Refining a minibinder against a bacterial MarR family regulator

The target is a bacterial transcriptional regulator of the MarR family, with this sequence: MNKLNRENLTIIDLISEQHLVLRKLVEDRWMEISNIEFSHTEWFLLSKTEQESLTISKAATLIGISRQAMQKCAKKLEERGYINFFYKKDNKRDKYIVLTETGRDCCNKNNNLKKRIENEIIENIGNVKVKDFKELLKKDWLK

The starting design is a 68-residue minibinder: VFPFFFSSFFFFFPPQIYYLRYLREDGPEGAAEFLRFLFGPDADEDDAADFLSTFSEEFREEYRRILQ

Predicted starting complex, target first:
């Protein structure tokens, strides 16, 4: 891959270029190992539900689409066996989403893929440098 | 090459911003391709209408301006 002249790029452009490279790599390898395709909204829902308890309404707000669109996406995931719905006792308005075992397995597989790609970066750049870079990424850069 | 915001993170730029960018840069087919990325390959006219209904007045004005 030709990674053209980066010497004079600002940090904003450097991050943008590396993100594009890494994103395409993840997508290509995910198709190789899983042959499973999800829309962006479906991946958002799976990933976010892995991290926290989530209602349809909250998910729709977080991504910036209508509740109707999020419900349609979630229904497709439920029909494919990746999520279930439930209501908490005493709250019949808030429709919650939970991963099935199959949904969790997909999230784990995708997370492991990302870890393997990170290990390739570590092998090329060095563990200490990658660790320090990740710590920098976690900071608030503008105060 | 679609799109920079594809990830596991919760907070992207609003999808309406990306829709308008692709509409401006690649025309109606580019915008349609973005909707298929967002909602899946089976996204239809109803999905497009629903998505456009979420636009703020500012985004609606930009949408109309681009189409002229």
């Amino acid at each position: 891959m030709n990674k053209l002249n980066r010497e004079n790029l600002t940090i904003i452009d450097l991050i943008s270029e590396q993100h594009l490279v890494l994103r395409k790599l993840v997508e290509d390898r995910w198709m190789e190992i899983s042959n499973i395709e999800f829309s962006h909204t479906e991946w958002f829902l799976l990933s976010k539900t892995e991290q926290e308890s989530l209602t349809i309404s909250k998910a729709a707000t977080l991504i910036g689409i209508s509740r109707q669109a999020m419900q349609k996406c979630a229904k497709k995931l439920e029909e494919r066996g990746y999520i279930n719905f439930f209501y908490k006792k005493d709250n019949k308005r808030d429709k919650y989403i939970v991963l099935t075992e199959t949904g969790r397995d997909c999230c784990n597989k995708n997370n492991n893929l990302k870890k393997r790609i990170e290990n390739e970066i570590i092998e090329n750049i060095g563990n200490v440098k990658v660790k320090d870079f990740k710590e920098l990424l976690k900071k608030d850069w503008l105060k | 090459v679609f799109p920079f915001f594809f990830s596991s993170f919760f907070f992207f730029f609003p999808p309406q911003i990306y829709y308008l960018r692709y509409l401006r840069e690649d025309g109606p087919e580019g915008a349609a391709e973005f909707l298929r990325f967002l909602f899946g390959p089976d996204a239809d006219e109803d999905d497009a209408a629903d998505f456009l209904s979420t636009f703020s007045e500012e985004f609606r004005e930009e949408y109309r301006r681009i189409l002229q």

Every structure and outcome here is computed, with the effect of each sequence change inferred from modelling rather than measured.

The binder's phenylalanine-rich opening loop lies along target His19, Arg23, His40 and Trp43, and its first helix meets target Gly64. In its second helix, Phe37 and Leu38 form backbone hydrogen bonds with target His40 and Thr41, while Phe39 rests against target Ile65 and Ala69. Its third helix reaches target Ser66 and Lys72. Each step replaces binder residues in the current lead, the best design so far, and is judged against it.

What's the verdict on Phe2Tyr/Asp50Gly?

Result: Very unfavourable, with much weaker predicted binding and no reliable placement on the target. Phe2's backbone had bonded to target Arg23, and Asp50 to target Ser66. Glycine lacks Asp50's bonding side chain and may loosen the helix, though either replacement could be responsible.

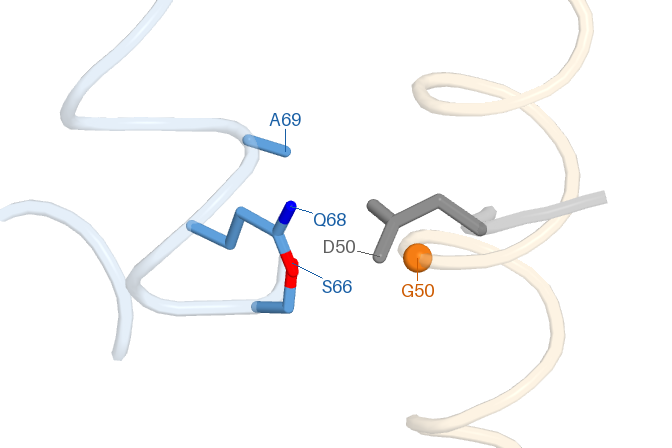
Asp50Gly beside target Ser66, Gln68 and Ala69, with the old side chain gray, the new one orange and target residues blue. In every panel, a dashed line is a polar contact in that particular model; the text counts only contacts that most of the models share.

Does Phe6Ala/Phe12Leu/Leu38Phe/Asp44Asn weaken or strengthen binding?

Result: Weakens, by prediction, and the binder shifts. Alanine loses Phe6's contacts with target Arg23, His40 and Trp43, a plausible cost. The new Phe38 keeps its backbone bonds to target Thr41 and adds packing against His40, Ile63 and Ile65. Binder positions 12 and 44 remain peripheral.

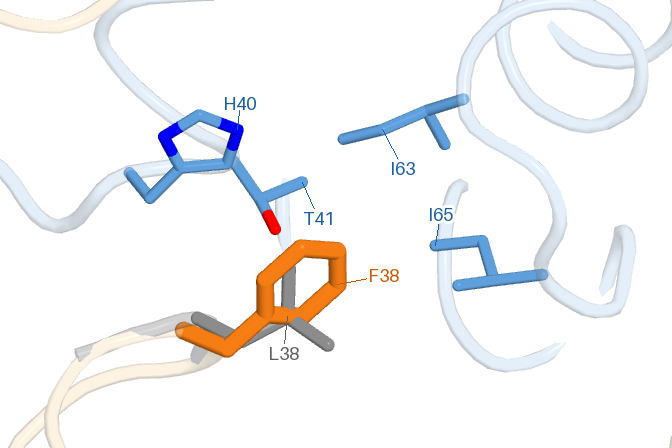
Leu38Phe with target His40, Thr41, Ile63 and Ile65.

Does Ser8Gln/Phe11Leu make this binder stickier?

Result: Yes, stickier in the model, and this becomes the current lead. Ser8 had a backbone bond to target Ser47. In a shifted pose, Gln8 bonds through its backbone to target Glu27, lies against Trp43 and hydrogen-bonds to Asn110 and Lys114, suggesting that its longer, polar side chain suits the site. Leu11 meets target His40, where Phe11 had no lasting contact, and Ser7 gains backbone bonds to target Glu27 and His40. Either replacement may contribute.

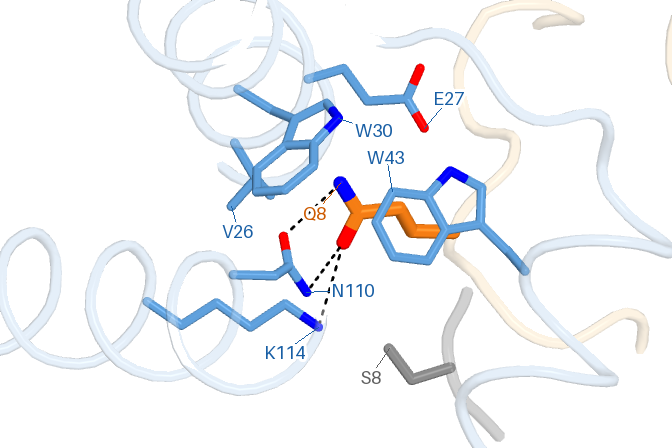
Ser8Gln near target Glu27, Trp43, Asn110 and Lys114, with the old binder overlaid on the new pose.

What's the verdict on Leu38Thr/Gly40Gln?

Result: Very unfavourable, with far weaker modelled binding and an uncertain pose. Leu38's backbone had bonded to target Thr41, while Gly40 only brushed target Ser39. Branched threonine might disturb the helix end, or the adjoining loop might need glycine's flexibility.

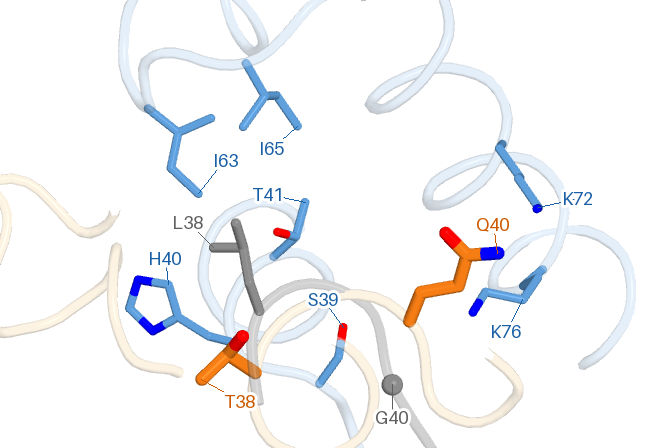
Leu38Thr/Gly40Gln overlaid on the earlier pose, near target Ser39, His40 and Thr41.

Does Phe37His weaken or strengthen binding?

Result: Neither; predicted binding is steady, and the current lead stays. Histidine keeps the backbone bond to target His40 but loses phenylalanine's packing there, while binder Phe12 gains contact with target His19. The phenyl ring appears dispensable.

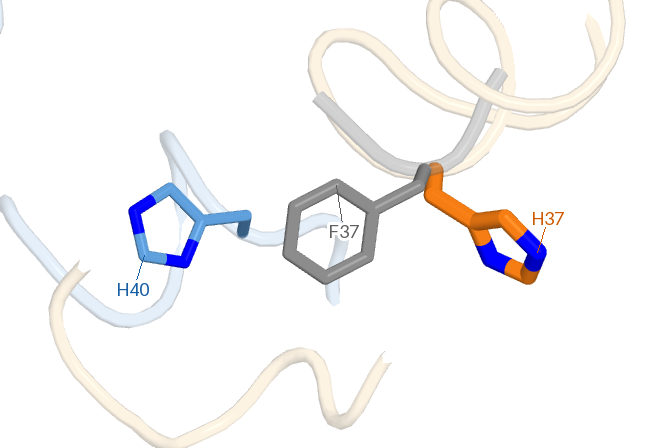
Phe37His beside target His40.

Does Pro15Ile/Leu38Ala/Phe39Leu/Asp47Glu make the binder stickier?

Result: No, it is predicted to be far less sticky, with no dependable pose. The original residues engaged target Gly64, Thr41, Ile65 and Lys72, respectively. Shrinking both Leu38 and Phe39 may leave too little hydrophobic bulk, but no replacement is isolated.

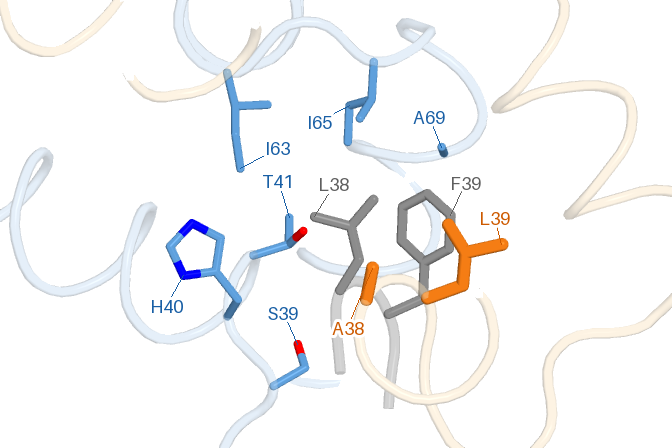
Leu38Ala/Phe39Leu overlaid on the earlier pose, near target Thr41, Ile65 and Ala69.

What's the verdict on Gln8Tyr/Pro15Ser?

Result: Very unfavourable, with computed binding much weaker. The pose shifts, and Tyr8 lies against target His19, giving up all of glutamine's contacts. Ser15 trades proline's packing at target Gly64 for a bond to the Ile63 backbone. Binder Phe6 also leaves target Arg23 and Lys24, so the loop's rearrangement may be the cost.

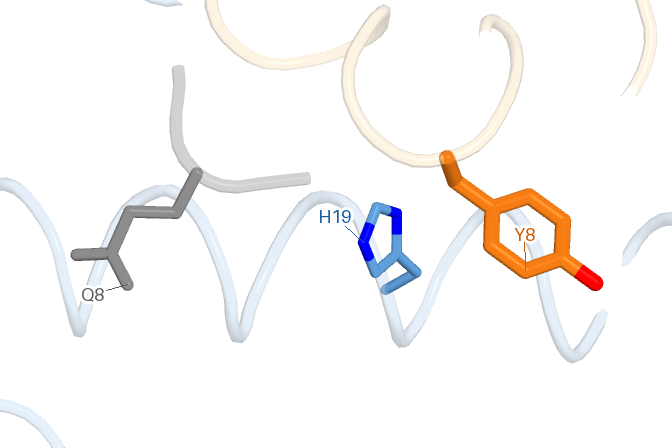
Gln8Tyr near target His19, with the old binder overlaid on the new pose.

Does Thr54Ser weaken or strengthen binding?

Result: Neither; modelled binding holds, and the current lead is unchanged. Lacking threonine's methyl group, serine only grazes target Ser66, while binder Pro15 gains contact with target Ile63. Close packing at position 54 seems optional.

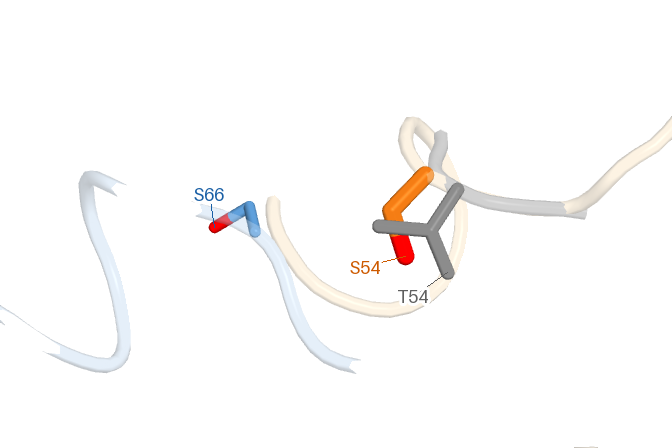
Thr54Ser beside target Ser66.

Does Phe5Tyr/Phe6Tyr/Gln8Pro/Phe10Pro make the binder stickier?

Result: No, less sticky by prediction. Position 6 moves from target Leu20, Arg23 and Lys24 to Glu27, Trp30, Met31 and Glu37. Pro8 still meets target Trp43 but loses glutamine's hydrogen bonds, and the backbone bonds of binder Ser7 and Phe9 disappear, which together may explain the decline. Positions 5 and 10 remain marginal.

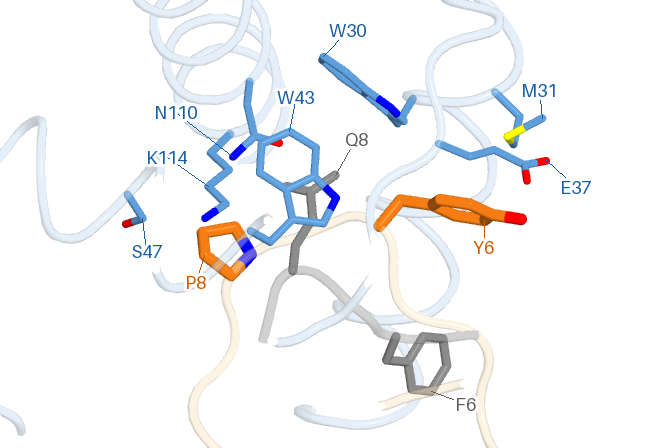
Phe6Tyr/Gln8Pro near target Trp30, Met31, Glu37 and Trp43, with the old binder overlaid on the new pose.

What's the verdict on Phe10Pro alone?

Result: Favourable: predicted binding improves, making this the current lead. Both residues merely skim target His40, so contacts do not explain the gain; proline may stiffen the loop in a useful shape. The previous step's loss therefore probably arose among its other replacements.

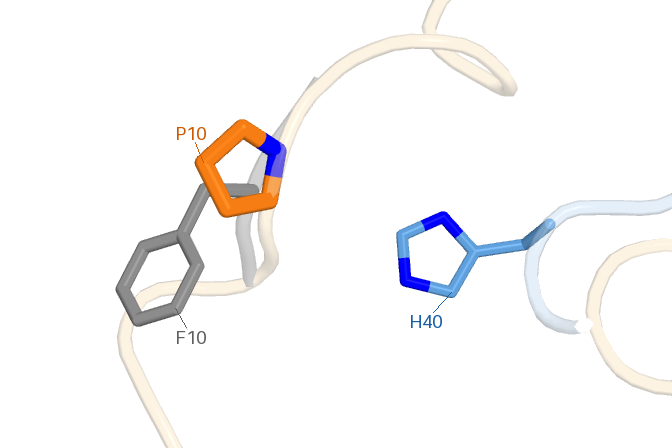
Phe10Pro near target His40.

Does Gln8His/Leu11Val/Leu38Tyr/Asp47Gly weaken or strengthen binding?

Result: Weakens greatly in the model, which finds no convincing pose. Gln8 had bonded to target Asn110, Leu11 rested against His40, and Leu38 bonded to Thr41. Glycine also cannot form Asp47's salt bridge with target Lys72. Any of these changes could matter.

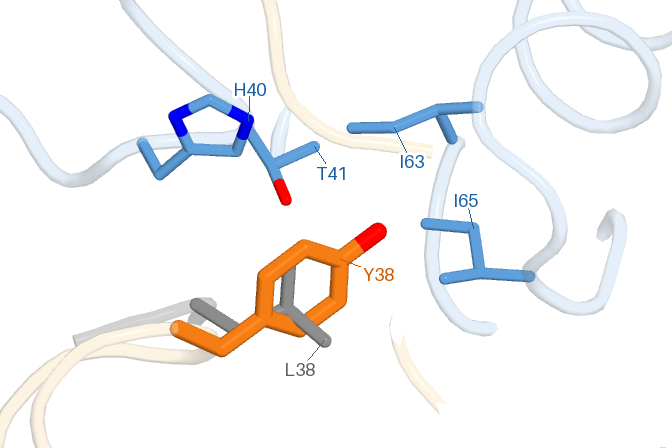
Leu38Tyr overlaid on the earlier pose, near target His40, Thr41, Ile63 and Ile65.

Does Pro3Ser make the binder stickier?

Result: No, it is expected to be about equally sticky, and is not kept. Neither residue holds a lasting contact with the target, which probably explains the tolerance.

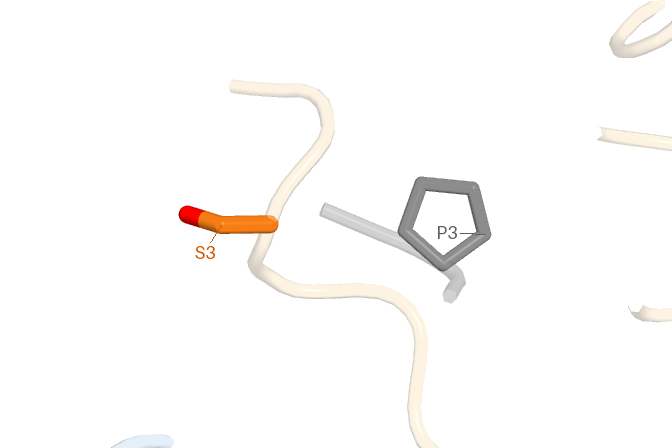
Pro3Ser with the old binder overlaid on the new pose and no target residue close enough to draw.

What's the verdict on Phe5Gln/Gln16Phe/Phe39His/Asp47Gln?

Result: Very unfavourable, with much weaker predicted binding and no trustworthy placement. Phe5 was marginal, but phenylalanine cannot make Gln16's bond to the target Gly64 backbone, histidine is more polar than Phe39 beside target Ile65 and Ala69, and glutamine lacks the charge that paired Asp47 with target Lys72. Each is a possible cause.

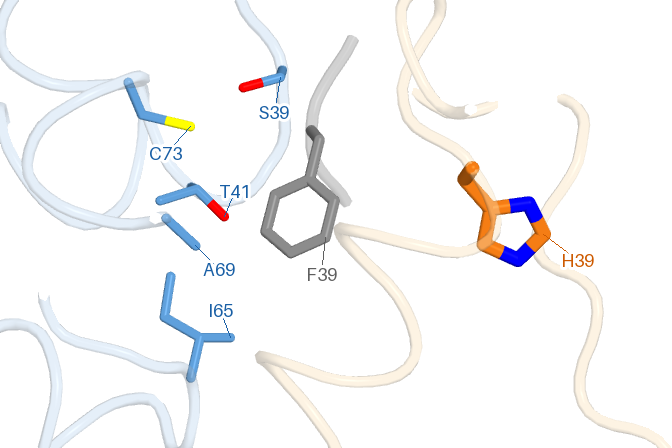
Phe39His overlaid on the earlier pose, near target Ile65, Ala69 and Cys73.

Does Ser7Arg/Arg21Met/Asp26Asn/Phe37His weaken or strengthen binding?

Result: Strengthens, by prediction, and all four replacements enter the current lead. Arg7 keeps serine's backbone bonds to target Glu27 and His40. His37 again keeps its backbone bond but loses packing, and binder positions 21 and 26 have no lasting target contact before or after. The gain may be indirect, since binder Phe5 now meets target His40 and Phe12 meets target Leu20 and Arg23. No single replacement can be credited.

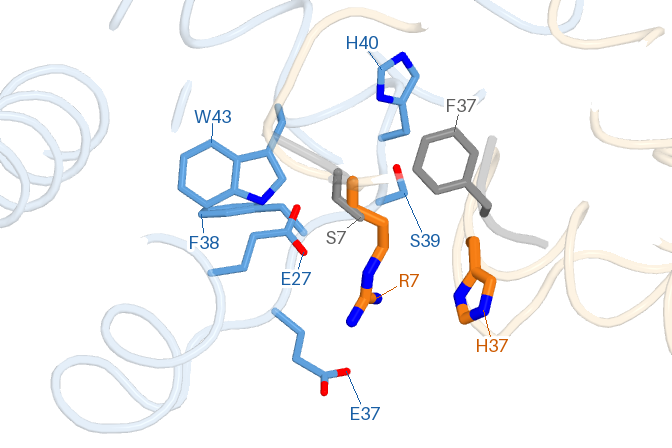
Ser7Arg/Phe37His near target Glu27, His40 and Trp43.

Does Gln8Phe/Phe12Pro make the binder stickier?

Result: No, less sticky in the model. Phe8 nestles against target Val26, Trp30, Trp43 and Asn110 but loses glutamine's bonds to Glu27 and Asn110. Pro12 gives up phenylalanine's contacts with target His19, Leu20 and Arg23, and Phe6 loses packing too. A new salt bridge from Arg7 to target Glu27 apparently does not compensate.

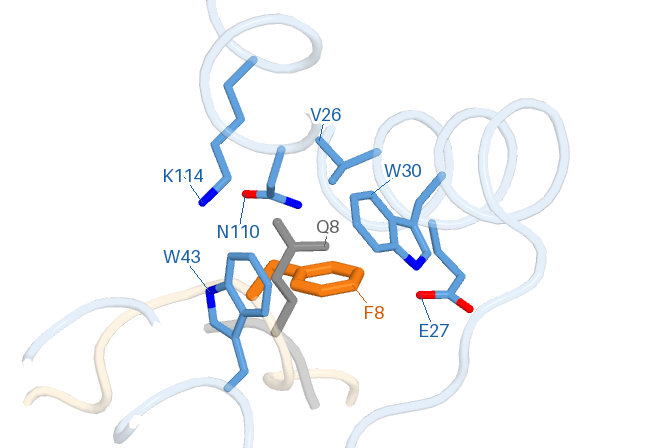
Gln8Phe among target Val26, Glu27, Trp30, Trp43, Asn110 and Lys114.

What's the verdict on Phe5Asp/Gln8Leu?

Result: Very unfavourable, with far weaker computed binding. Asp5 abandons phenylalanine's contact with target His40 and, although its backbone bonds to Arg23, puts a negative charge near Glu27, where repulsion is likely. Leu8 lies against target Val26, Trp30 and Trp43 without glutamine's hydrogen bonds. Binder Phe6 leaves target Leu20, Arg23 and Lys24.

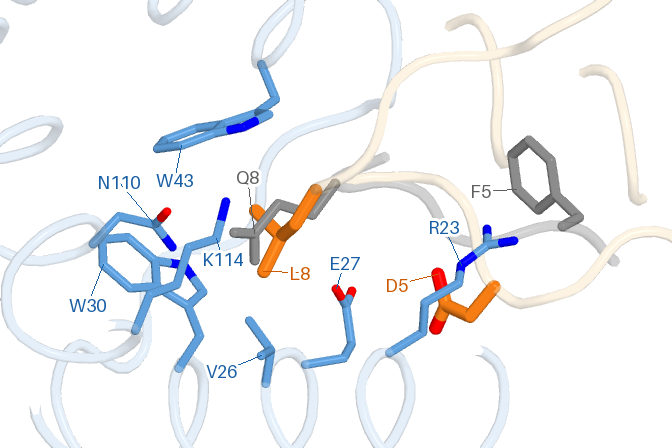
Phe5Asp/Gln8Leu near target Arg23, Glu27, Trp30 and Trp43.

Does Gln8Phe/Pro10Tyr weaken or strengthen binding?

Result: Weakens sharply, by prediction. Phe8 contacts target Glu27, Trp30 and Trp43, again without glutamine's bonds. Tyr10 only grazes target His40 and loses the backbone bond to Arg23 that Pro10 makes in the current lead. Binder Phe6 loses packing once more, suggesting that the loop depends on its shape as well as its bulk.

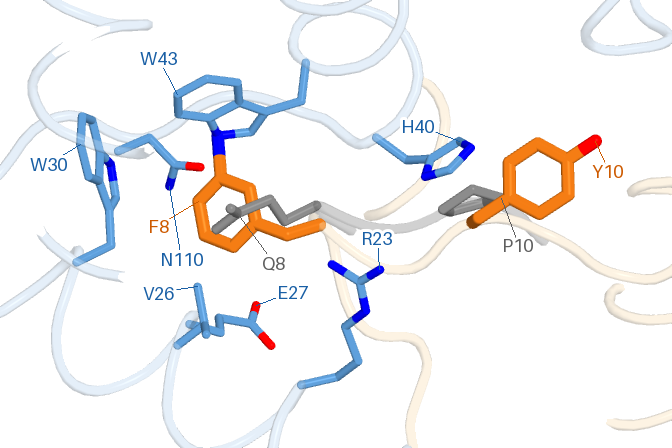
Gln8Phe/Pro10Tyr near target Arg23, Glu27, Trp30, His40 and Trp43.

The best design overall carries Ser7Arg/Ser8Gln/Phe10Pro/Phe11Leu/Arg21Met/Asp26Asn/Phe37His. Its interface is confidently modelled, and its predicted binding is far better than the start's. Its sequence is: VFPFFFRQFPLFFPPQIYYLMYLRENGPEGAAEFLRHLFGPDADEDDAADFLSTFSEEFREEYRRILQ

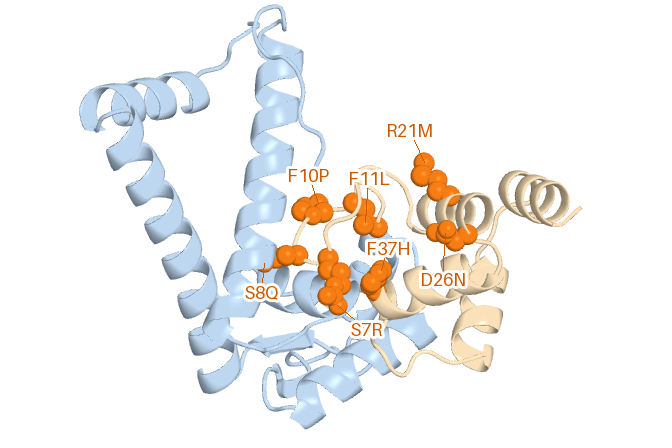
The final complex, with the target pale blue, the binder pale orange and side chains that differ from the start as orange spheres.

For this target, the predictions favour a shaped binder loop that combines hydrophobic packing with polar bonds. Phe6 and Phe12 cover target Leu20 and Arg23, Phe5 and Leu11 meet target His40, and Arg7's backbone bonds to target Glu27 and His40. Gln8 lies against target Trp43 while bonding to Glu27 and Asn110; every variant replacing it fares worse, though always alongside other changes. Proline at position 10 is the only replacement predicted to help in isolation.

Along the helices, the predictions favour keeping the backbone bonds from binder positions 37 and 38 to target His40 and Thr41, leucine at 38, and aromatic Phe39 against target Ile65, Ala69 and Cys73. Pro15 and Gln16 meet target Gly64, Asp50 bonds to target Ser66, and acidic Asp42 and Asp47 pair with target Lys76 and Lys72. Support for most of these choices comes from contacts and combined replacements, while binder positions 3, 37 and 54 tolerate the single changes tried. The predictions argue against placing negative charge near target Glu27, shrinking the loop's contacting phenylalanines, or trading Gln8's hydrogen bonds for hydrophobic bulk.